# Side-chain swaps in a minibinder against an actinomycete multicopper oxidase

Target sequence: MVDGLKRYLPSGLRDITERLIALKDFQVKKGAIPTANIDSGAPTTRTVNGLVNPVISIRPGETQLWRLANIGADIAYNVQLQGSRFTVLAQDANPVDRTWSDEALLMPPGSRFDVLVQGPPEGRTRLITTAYSTGPGGDSYPETTLATLVSSGSPVRQAAIPADFAEIDDLSHDPVAQRRTITFSENDQTNQFFINGKQWAADRIDVRAKLNTTEEWVIRNVSDEQHTFHVHVNDFQLMSVNGNPYHFRGWQDTVQLPVHGEVVIRMRFRNFTGKYPYHCHILNHEDNGMMANIEVVP

Starting binder sequence: HVLFEVYDDDFFLLVFVFEVDGEPYVYVFVQDRYHDFYEHVYPVDDDVDVSYEFHDGRVLDVYVYRDGDRFDVRFYF

Predicted structure:
Amino acid sequence: MVDGLKRYLPSGLRDITERLIALKDFQVKKGAIPTANIDSGAPTTRTVNGLVNPVISIRPGETQLWRLANIGADIAYNVQLQGSRFTVLAQDANPVDRTWSDEALLMPPGSRFDVLVQGPPEGRTRLITTAYSTGPGGDSYPETTLATLVSSGSPVRQAAIPADFAEIDDLSHDPVAQRRTITFSENDQTNQFFINGKQWAADRIDVRAKLNTTEEWVIRNVSDEQHTFHVHVNDFQLMSVNGNPYHFRGWQDTVQLPVHGEVVIRMRFRNFTGKYPYHCHILNHEDNGMMANIEVVP
Amino acid sequence: HVLFEVYDDDFFLLVFVFEVDGEPYVYVFVQDRYHDFYEHVYPVDDDVDVSYEFHDGRVLDVYVYRDGDRFDVRFYF
């Protein structure tokens, strides 16, 4: 979540309503609510801020800042406000360079978006997740209503949405000090999960990077299900998905890995020396070995 | 419904009440500045209140009050 995000907005938009949209699902297992070893395929209750299908109010033409977060353990959302678009201001707590408009936001576990929403004409619409599959070895999640948007009350003159937002460096222009292949894999028969053929070991350094350099990582998923790549401390810029160039939008710390596919990222190691992890952000996969250590050295 | 939310430079704290099968619970969620997530779930009856203390730049104490009892949750960043 980005604190003080409104300082990047034109002065006419600095007093707009903010709304938290925390996507969290809950399961009941043996009469309890589990917080560990969660089966992503088990029945679940989807909530926004702990409520099933709450009402969200907006005025026609009103601009609001929505702070969306997938705080769930394992379920990806493809979030859509029917009949409307999101204007993205920030991804994974990073203000974007140029705002963009999308009809849907793919939100793997741990991902965050800060967006502008403008009130539609008077009426009711639905905030949904569309149906989403994580692949033949993964799970299928049905279309689900997350919340009901009610547009009512006195209309507001619709504000212009800024195109330029924060200034950020584009790493596509950096010299690349190191290129690495990082492979996510699993053994379904043993329920084990691996990065570069290894399971988590707390004292092992899997990647050693030099401070003040940029590296390019090819992150491959050789599994029949998607995984969610997440890195601590040091955000990255996404360069491509399955060989298709990704339009530059800024920093993120989370990206979904396609089934039998790859993403290419660039990371610049600045302002921190020491050890931190990267892992699959699906809690059960992380807990069963899909985690590794990077150390940044001078 | 949300009881408590804090947007801090060093953490994000969210506490809400939810129900499953008519039984109420409180959910405590913390994200630290390194993007680690921490969560706890407690059954509750009524009248849940929350406060917190953050100290030494790395320790967050969350105090959950229910029906005269207090439950302390400590997070290390």

## The site

The target is a multicopper oxidase family protein from Actinomycetes. The 77-residue minibinder meets it mainly through β-strands.

In the starting design, binder Phe16, Phe18 and Val20 on strand 2, with Tyr25, Tyr27 and Phe29 on strand 3, cover a largely hydrophobic patch around target Phe26, Val28, Ile33 and Ile71. Strand 1 runs past target Asn49, Leu51 and Arg67. Strand 4 reaches target His232, Asp253 and His281, and binder Glu39 forms a salt bridge with target Lys24.

All structures and binding effects described here are computed, not measured. Each trial makes swaps in the parent, the best design so far, and is compared with it.

## Trial 1: Y7E + F37M

Y7E + F37M leaves predicted affinity about where it was. Binder Tyr7 rests against target Met1 and Arg67, whereas Glu7 forms salt bridges with target Arg67 and Arg112, and binder Glu5 also pairs with that Arg67. On strand 4, Met37 trades the old ring's contact with target His281 for Ile71 and Gly110. Exposed salt bridges must compete with water, so the new ones may only offset the lost packing. The starting design remains the parent.

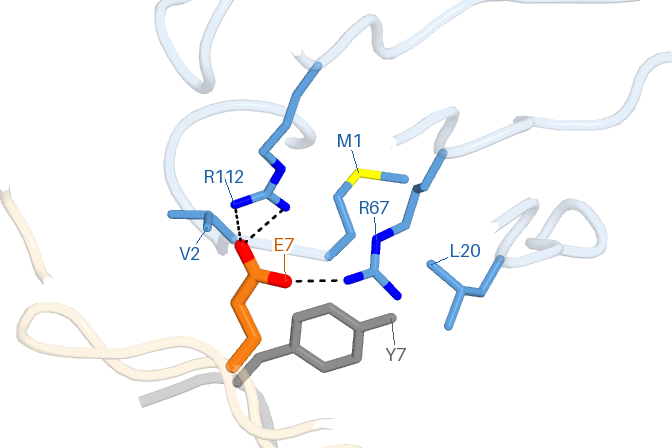
Binder Y7E near target Met1, Arg67 and Arg112, with the old side chain gray, the new one orange and target residues blue. The close-ups each come from a single predicted structure, whose polar contacts are dashed; the text counts only contacts that most of the models share.

## Trial 2: L14K + D36F

With L14K + D36F, predicted affinity falls sharply. No reliable bound arrangement emerges, so only the old contacts offer clues. Binder Leu14 lies against target Leu20, and binder Asp36 hydrogen-bonds to target His232. Putting a charge against a leucine could be costly, as could losing the hydrogen bond, but this trial cannot separate the two. Neither swap is kept.

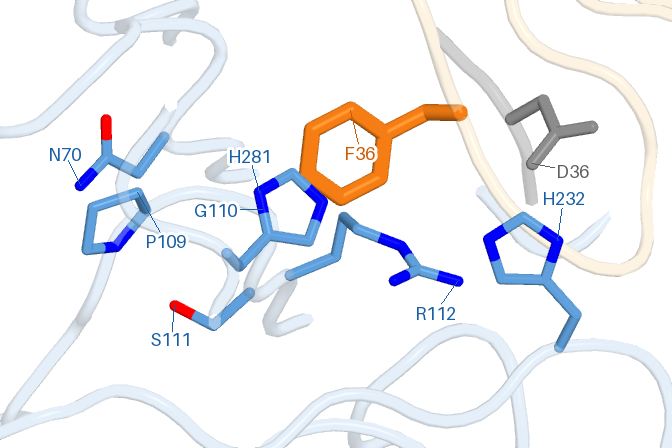
Binder D36F near target Arg112, His232 and His281, with the variant laid onto the parent's pose.

## Trial 3: Y7E + F12Y + D36F

Y7E + F12Y + D36F outperforms the parent in silico. Binder Phe36 gives up the aspartate's hydrogen bond but lies against target His232 and Pro277, while binder Tyr34 gains a backbone hydrogen bond to that histidine. Binder Glu7 and Glu5 both pair with target Arg67. Binder Tyr12 only grazes the surface, where Phe12 sat against target Met1 and Leu20.

Since Glu7 brought no net gain in trial 1, the added packing of Phe36 is a plausible contributor, though it is not isolated. Its presence here also casts suspicion on Lys14 in trial 2. All three swaps enter the new parent.

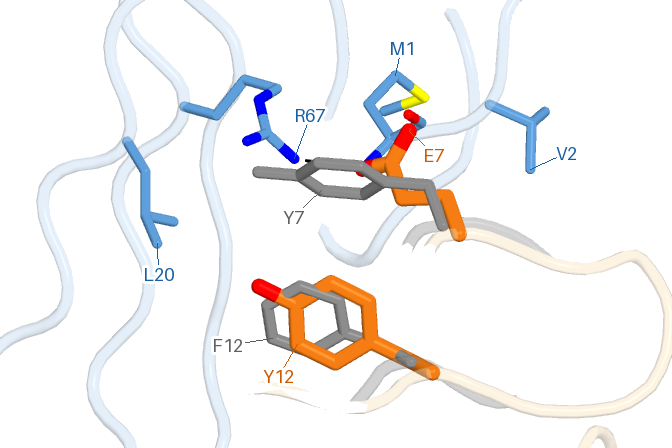
Binder Y7E and F12Y beside target Met1, Leu20 and Arg67.

## Trial 4: F16L + F37M

F16L + F37M performs much like the parent in silico. Binder Phe16 spans target Lys24, Phe26, Asn49 and Gly50, of which the smaller Leu16 keeps only Asn49. Binder residue 37 makes only glancing contact before and after. The contacts do not explain why shrinking residue 16 costs so little. The parent stands.

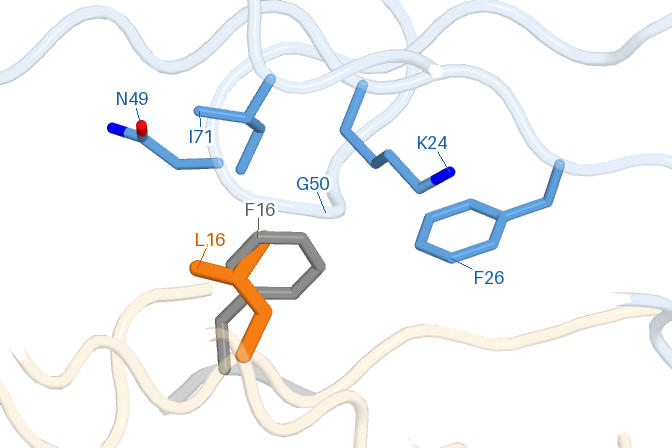
Binder F16L among target Lys24, Phe26, Asn49 and Gly50.

## Trial 5: H35G + F37M

Predicted affinity holds steady with H35G + F37M. Glycine removes the hydrogen bond from binder His35 to target Asp253, but neighbouring binder Tyr34 gains a main-chain hydrogen bond with target Val233. Binder Met37 settles against target His281, which Phe37 only brushed. These gains may balance the loss, and the swaps are not carried forward.

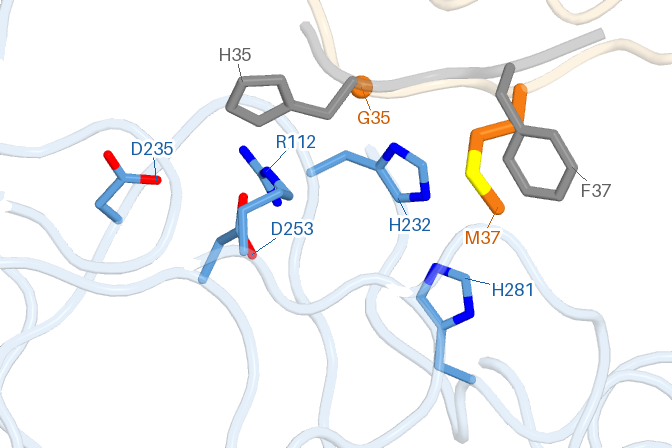
Binder H35G and F37M near target His232, Asp253 and His281.

## Trial 6: F16L + F18V

F16L + F18V is predicted to make little difference to binding. Binder Leu16 again holds only target Asn49. Binder Val18 loses the ring's contact with target Gly50 but keeps Phe26 and Ile33, and binder Tyr25 gains a hydrogen bond to the backbone of target Ile33. Smaller hydrophobic side chains thus seem tolerated at both positions. The parent is unchanged.

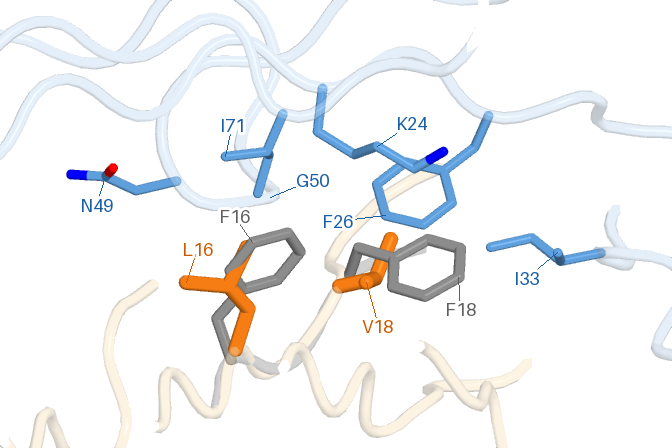
Binder F16L and F18V facing target Phe26, Ile33, Asn49 and Gly50.

## Trial 7: V20L + Y42V

With V20L + Y42V, predicted affinity rises. Binder Val20 touches target Val28 and Ile33. Leucine, one carbon longer, keeps both and extends to target Phe26 and Thr45. Binder residue 42 has no stable target contact in either form, so fuller coverage of the hydrophobic patch is the likelier cause, although the swaps are not tested apart. Both pass into the new parent.

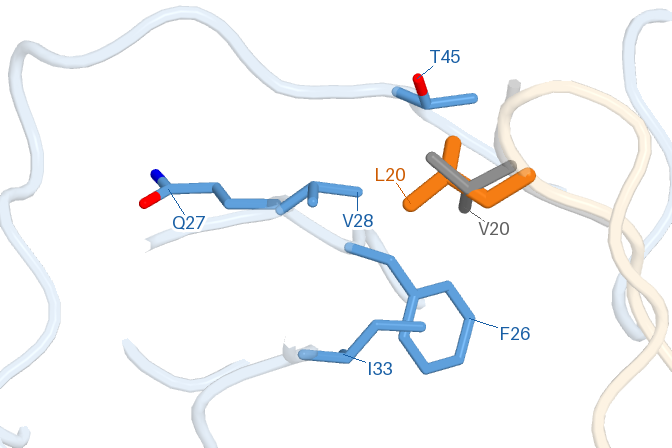
Binder V20L among target Phe26, Val28, Ile33 and Thr45.

## Trial 8: H1G + E5V

H1G + E5V roughly matches the parent in silico. Binder His1 makes a main-chain hydrogen bond with target Asn49 and leans on Leu51, while Gly1 only skims them. Binder Val5 loses the glutamate's salt bridge to target Arg67 and most of its contact with target Leu20. These strand 1 contacts appear dispensable, perhaps partly because binder Glu7 is still there to pair with the arginine. Neither swap is adopted.

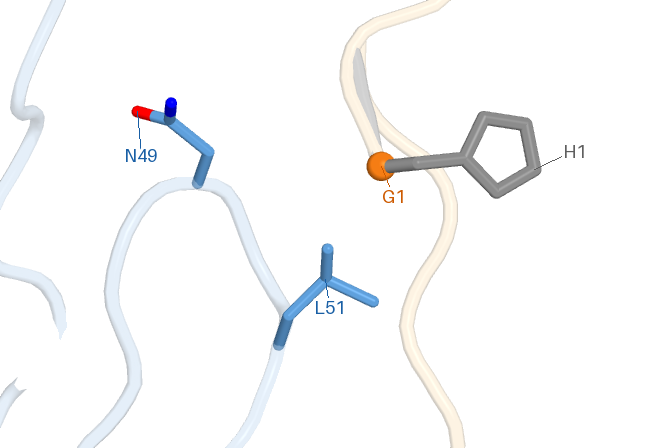
Binder H1G beside target Asn49 and Leu51.

## Trial 9: D21E + H35G

For D21E + H35G, predicted affinity hardly moves. In a binder loop, the longer Glu21 rests on target Val28, which Asp21 scarcely reached. Binder Gly35 repeats the exchange of trial 5: the hydrogen bond to target Asp253 goes, and one between binder Tyr34 and target Val233 appears. The histidine therefore looks replaceable, but the parent stays.

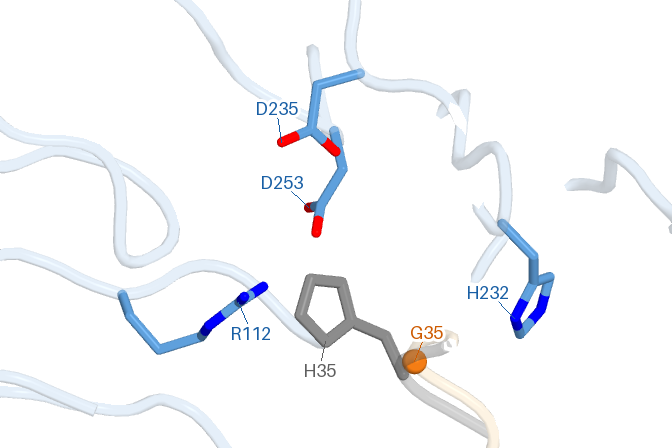
Binder H35G near target His232, Asp235 and Asp253.

## Trial 10: E7N + L20K + F36L

E7N + L20K + F36L is predicted to diminish binding greatly. Neutral binder Asn7 loses the salt bridge to target Arg67. Binder Lys20 keeps target Val28 and Ile33 but loses Phe26 and Thr45, and it brings a charge to a nonpolar surface. Binder Leu36 still meets target His232 but no longer Pro277. Any of these separate losses could contribute, and the variant is dropped.

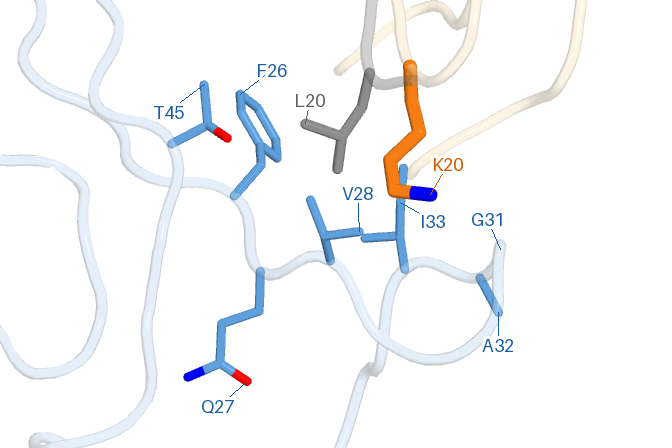
Binder L20K near target Phe26, Val28, Ile33 and Thr45.

## Trial 11: E5Y + Y27F + F36D

E5Y + Y27F + F36D underperforms in silico. Returning binder residue 36 to aspartate loses target Pro277, and binder Tyr34 shifts its backbone hydrogen bond from target His232 to Val233. Binder Tyr5 cannot form the salt bridge with target Arg67, while binder Phe27 keeps target Lys24 and Phe26 and adds Ile71. Because losing Glu5 was tolerated in trial 8, the missing Phe36 ring is the leading suspect. The parent is retained.

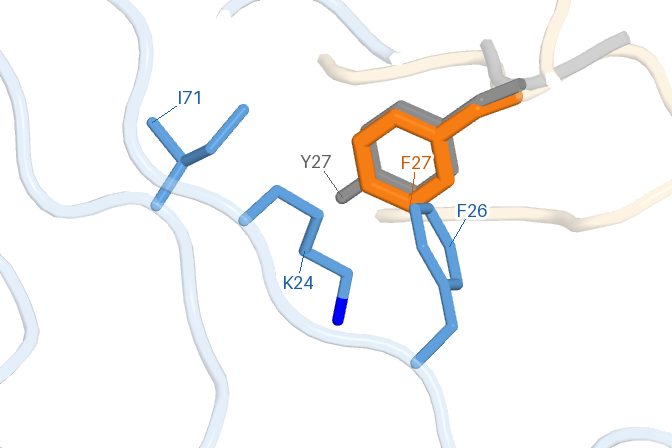
Binder Y27F beside target Lys24, Phe26 and Ile71.

## Trial 12: H1Q + F18Y

With H1Q + F18Y, predicted affinity falls. Binder Gln1 preserves the histidine's contacts. Binder Tyr18, however, loses target Ile33, and nearby binder Leu20 loses target Phe26 and Thr45. Valine was tolerated at position 18 in an earlier parent, which suggests that the patch accepts a smaller side chain more readily than the extra length and polarity of a hydroxyl. Both swaps are set aside.

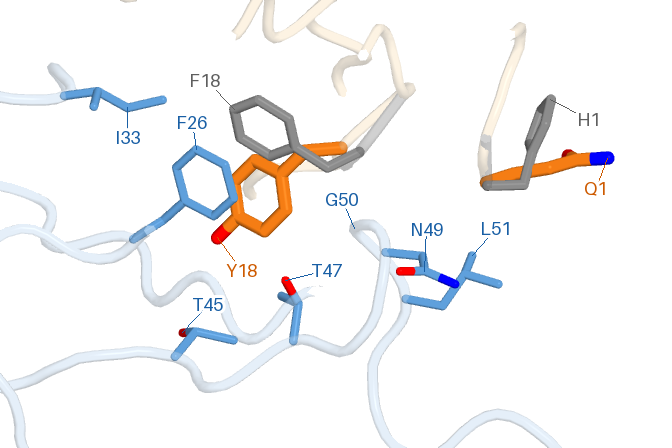
Binder F18Y and H1Q with target Phe26, Ile33, Asn49 and Leu51.

## Trial 13: E5K + F16Y + F37L

E5K + F16Y + F37L underperforms by a wide margin in silico. Binder Lys5 puts a positive charge near target Arg67, turning attraction into repulsion. Binder Tyr16 loses target Lys24, and binder Leu37 hardly reaches target His281. Charge reversal could explain why this variant suffers when the one carrying Val5 did not, although the new hydroxyl at position 16 and the looser contact at 37 may share the cost. Nothing is carried forward.

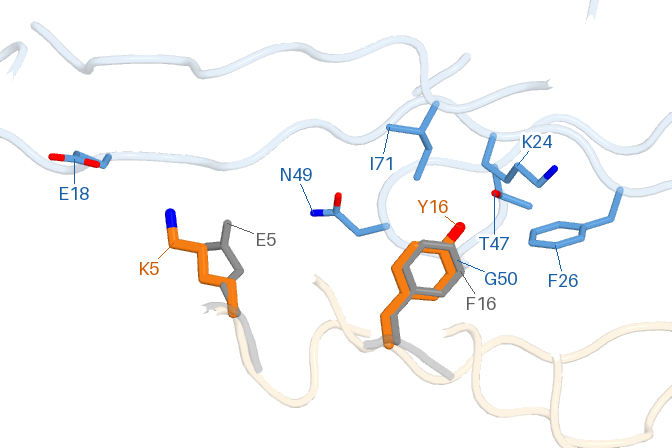
Binder F16Y and E5K with target Glu18, Lys24, Phe26 and Asn49.

## Trial 14: E7A + F16P + L20Y

E7A + F16P + L20Y is predicted to diminish binding severely. The complex is too uncertain to read new contacts from. Alanine at binder position 7 cannot keep the salt bridge to target Arg67, and tyrosine may be too bulky where binder Leu20 fits. Proline lacks a backbone NH and may distort strand 2. Their shares of the loss are unknown, and the parent remains.

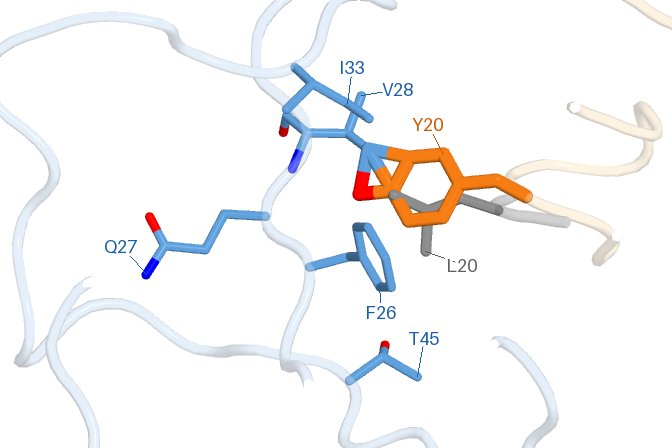
Binder L20Y near target Phe26, Val28, Ile33 and Thr45.

## Trial 15: Y12M + Y27E + Y34I

After Y12M + Y27E + Y34I, predicted affinity falls steeply. Again the binder cannot be placed with confidence. In the parent, binder Tyr12 makes only light contact, but binder Tyr27 covers target Lys24 and Phe26, and binder Tyr34 lies against target Val233 and Phe272. Removing those rings, and placing a carboxylate beside the hydrophobic patch, plausibly accounts for the fall. The swaps are discarded.

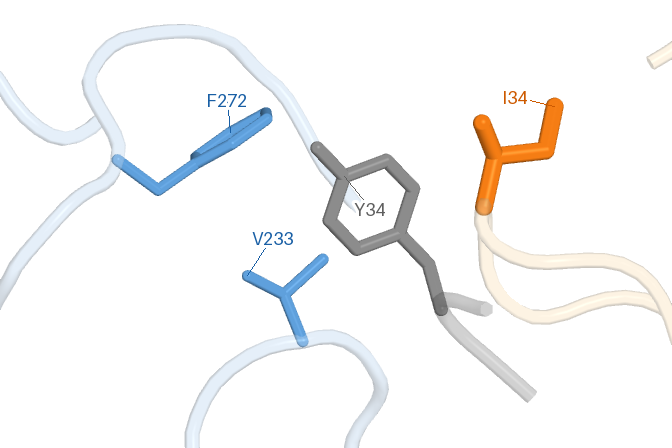
Binder Y34I near target Val233 and Phe272, with the variant laid onto the parent's pose.

## The resulting design

The best design overall comes from trial 7. It carries Y7E + F12Y + V20L + D36F + Y42V, outperforms the start in silico, and has a confidently predicted interface.

Final binder sequence: HVLFEVEDDDFYLLVFVFELDGEPYVYVFVQDRYHFFYEHVVPVDDDVDVSYEFHDGRVLDVYVYRDGDRFDVRFYF

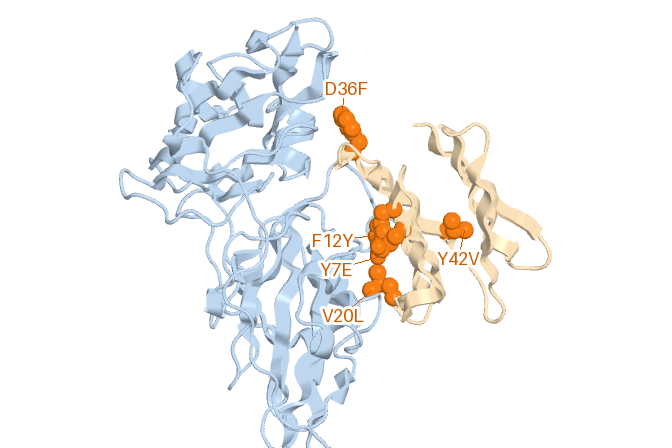
The whole final complex, with the target pale blue, the binder pale orange and side chains that differ from the start as orange spheres.

## What this target wants from a binder

The predictions favor nonpolar side chains at binder positions 16, 18 and 20, covering the patch around target Phe26, Val28 and Ile33, with an aromatic ring at binder position 27 alongside. Leucine appears to suit position 20, while 16 and 18 tolerate smaller hydrophobic residues. Near target His232, Val233 and Pro277, the better designs carry binder Tyr34 and Phe36. Binder positions 1, 35 and 37 seem more forgiving.

Facing target Arg67, the better designs have glutamate at binder positions 5 and 7, though Glu5 can give way to valine. The salt bridge from binder Glu39 to target Lys24 is present at start and finish but is never tested by a swap.

The predictions argue against lysine at binder positions 5, 14 and 20, tyrosine at 16, 18 and 20, proline within strand 2, and stripping the rings from 27, 34 and 36. Each of these cautions is inferred from swaps made in combination.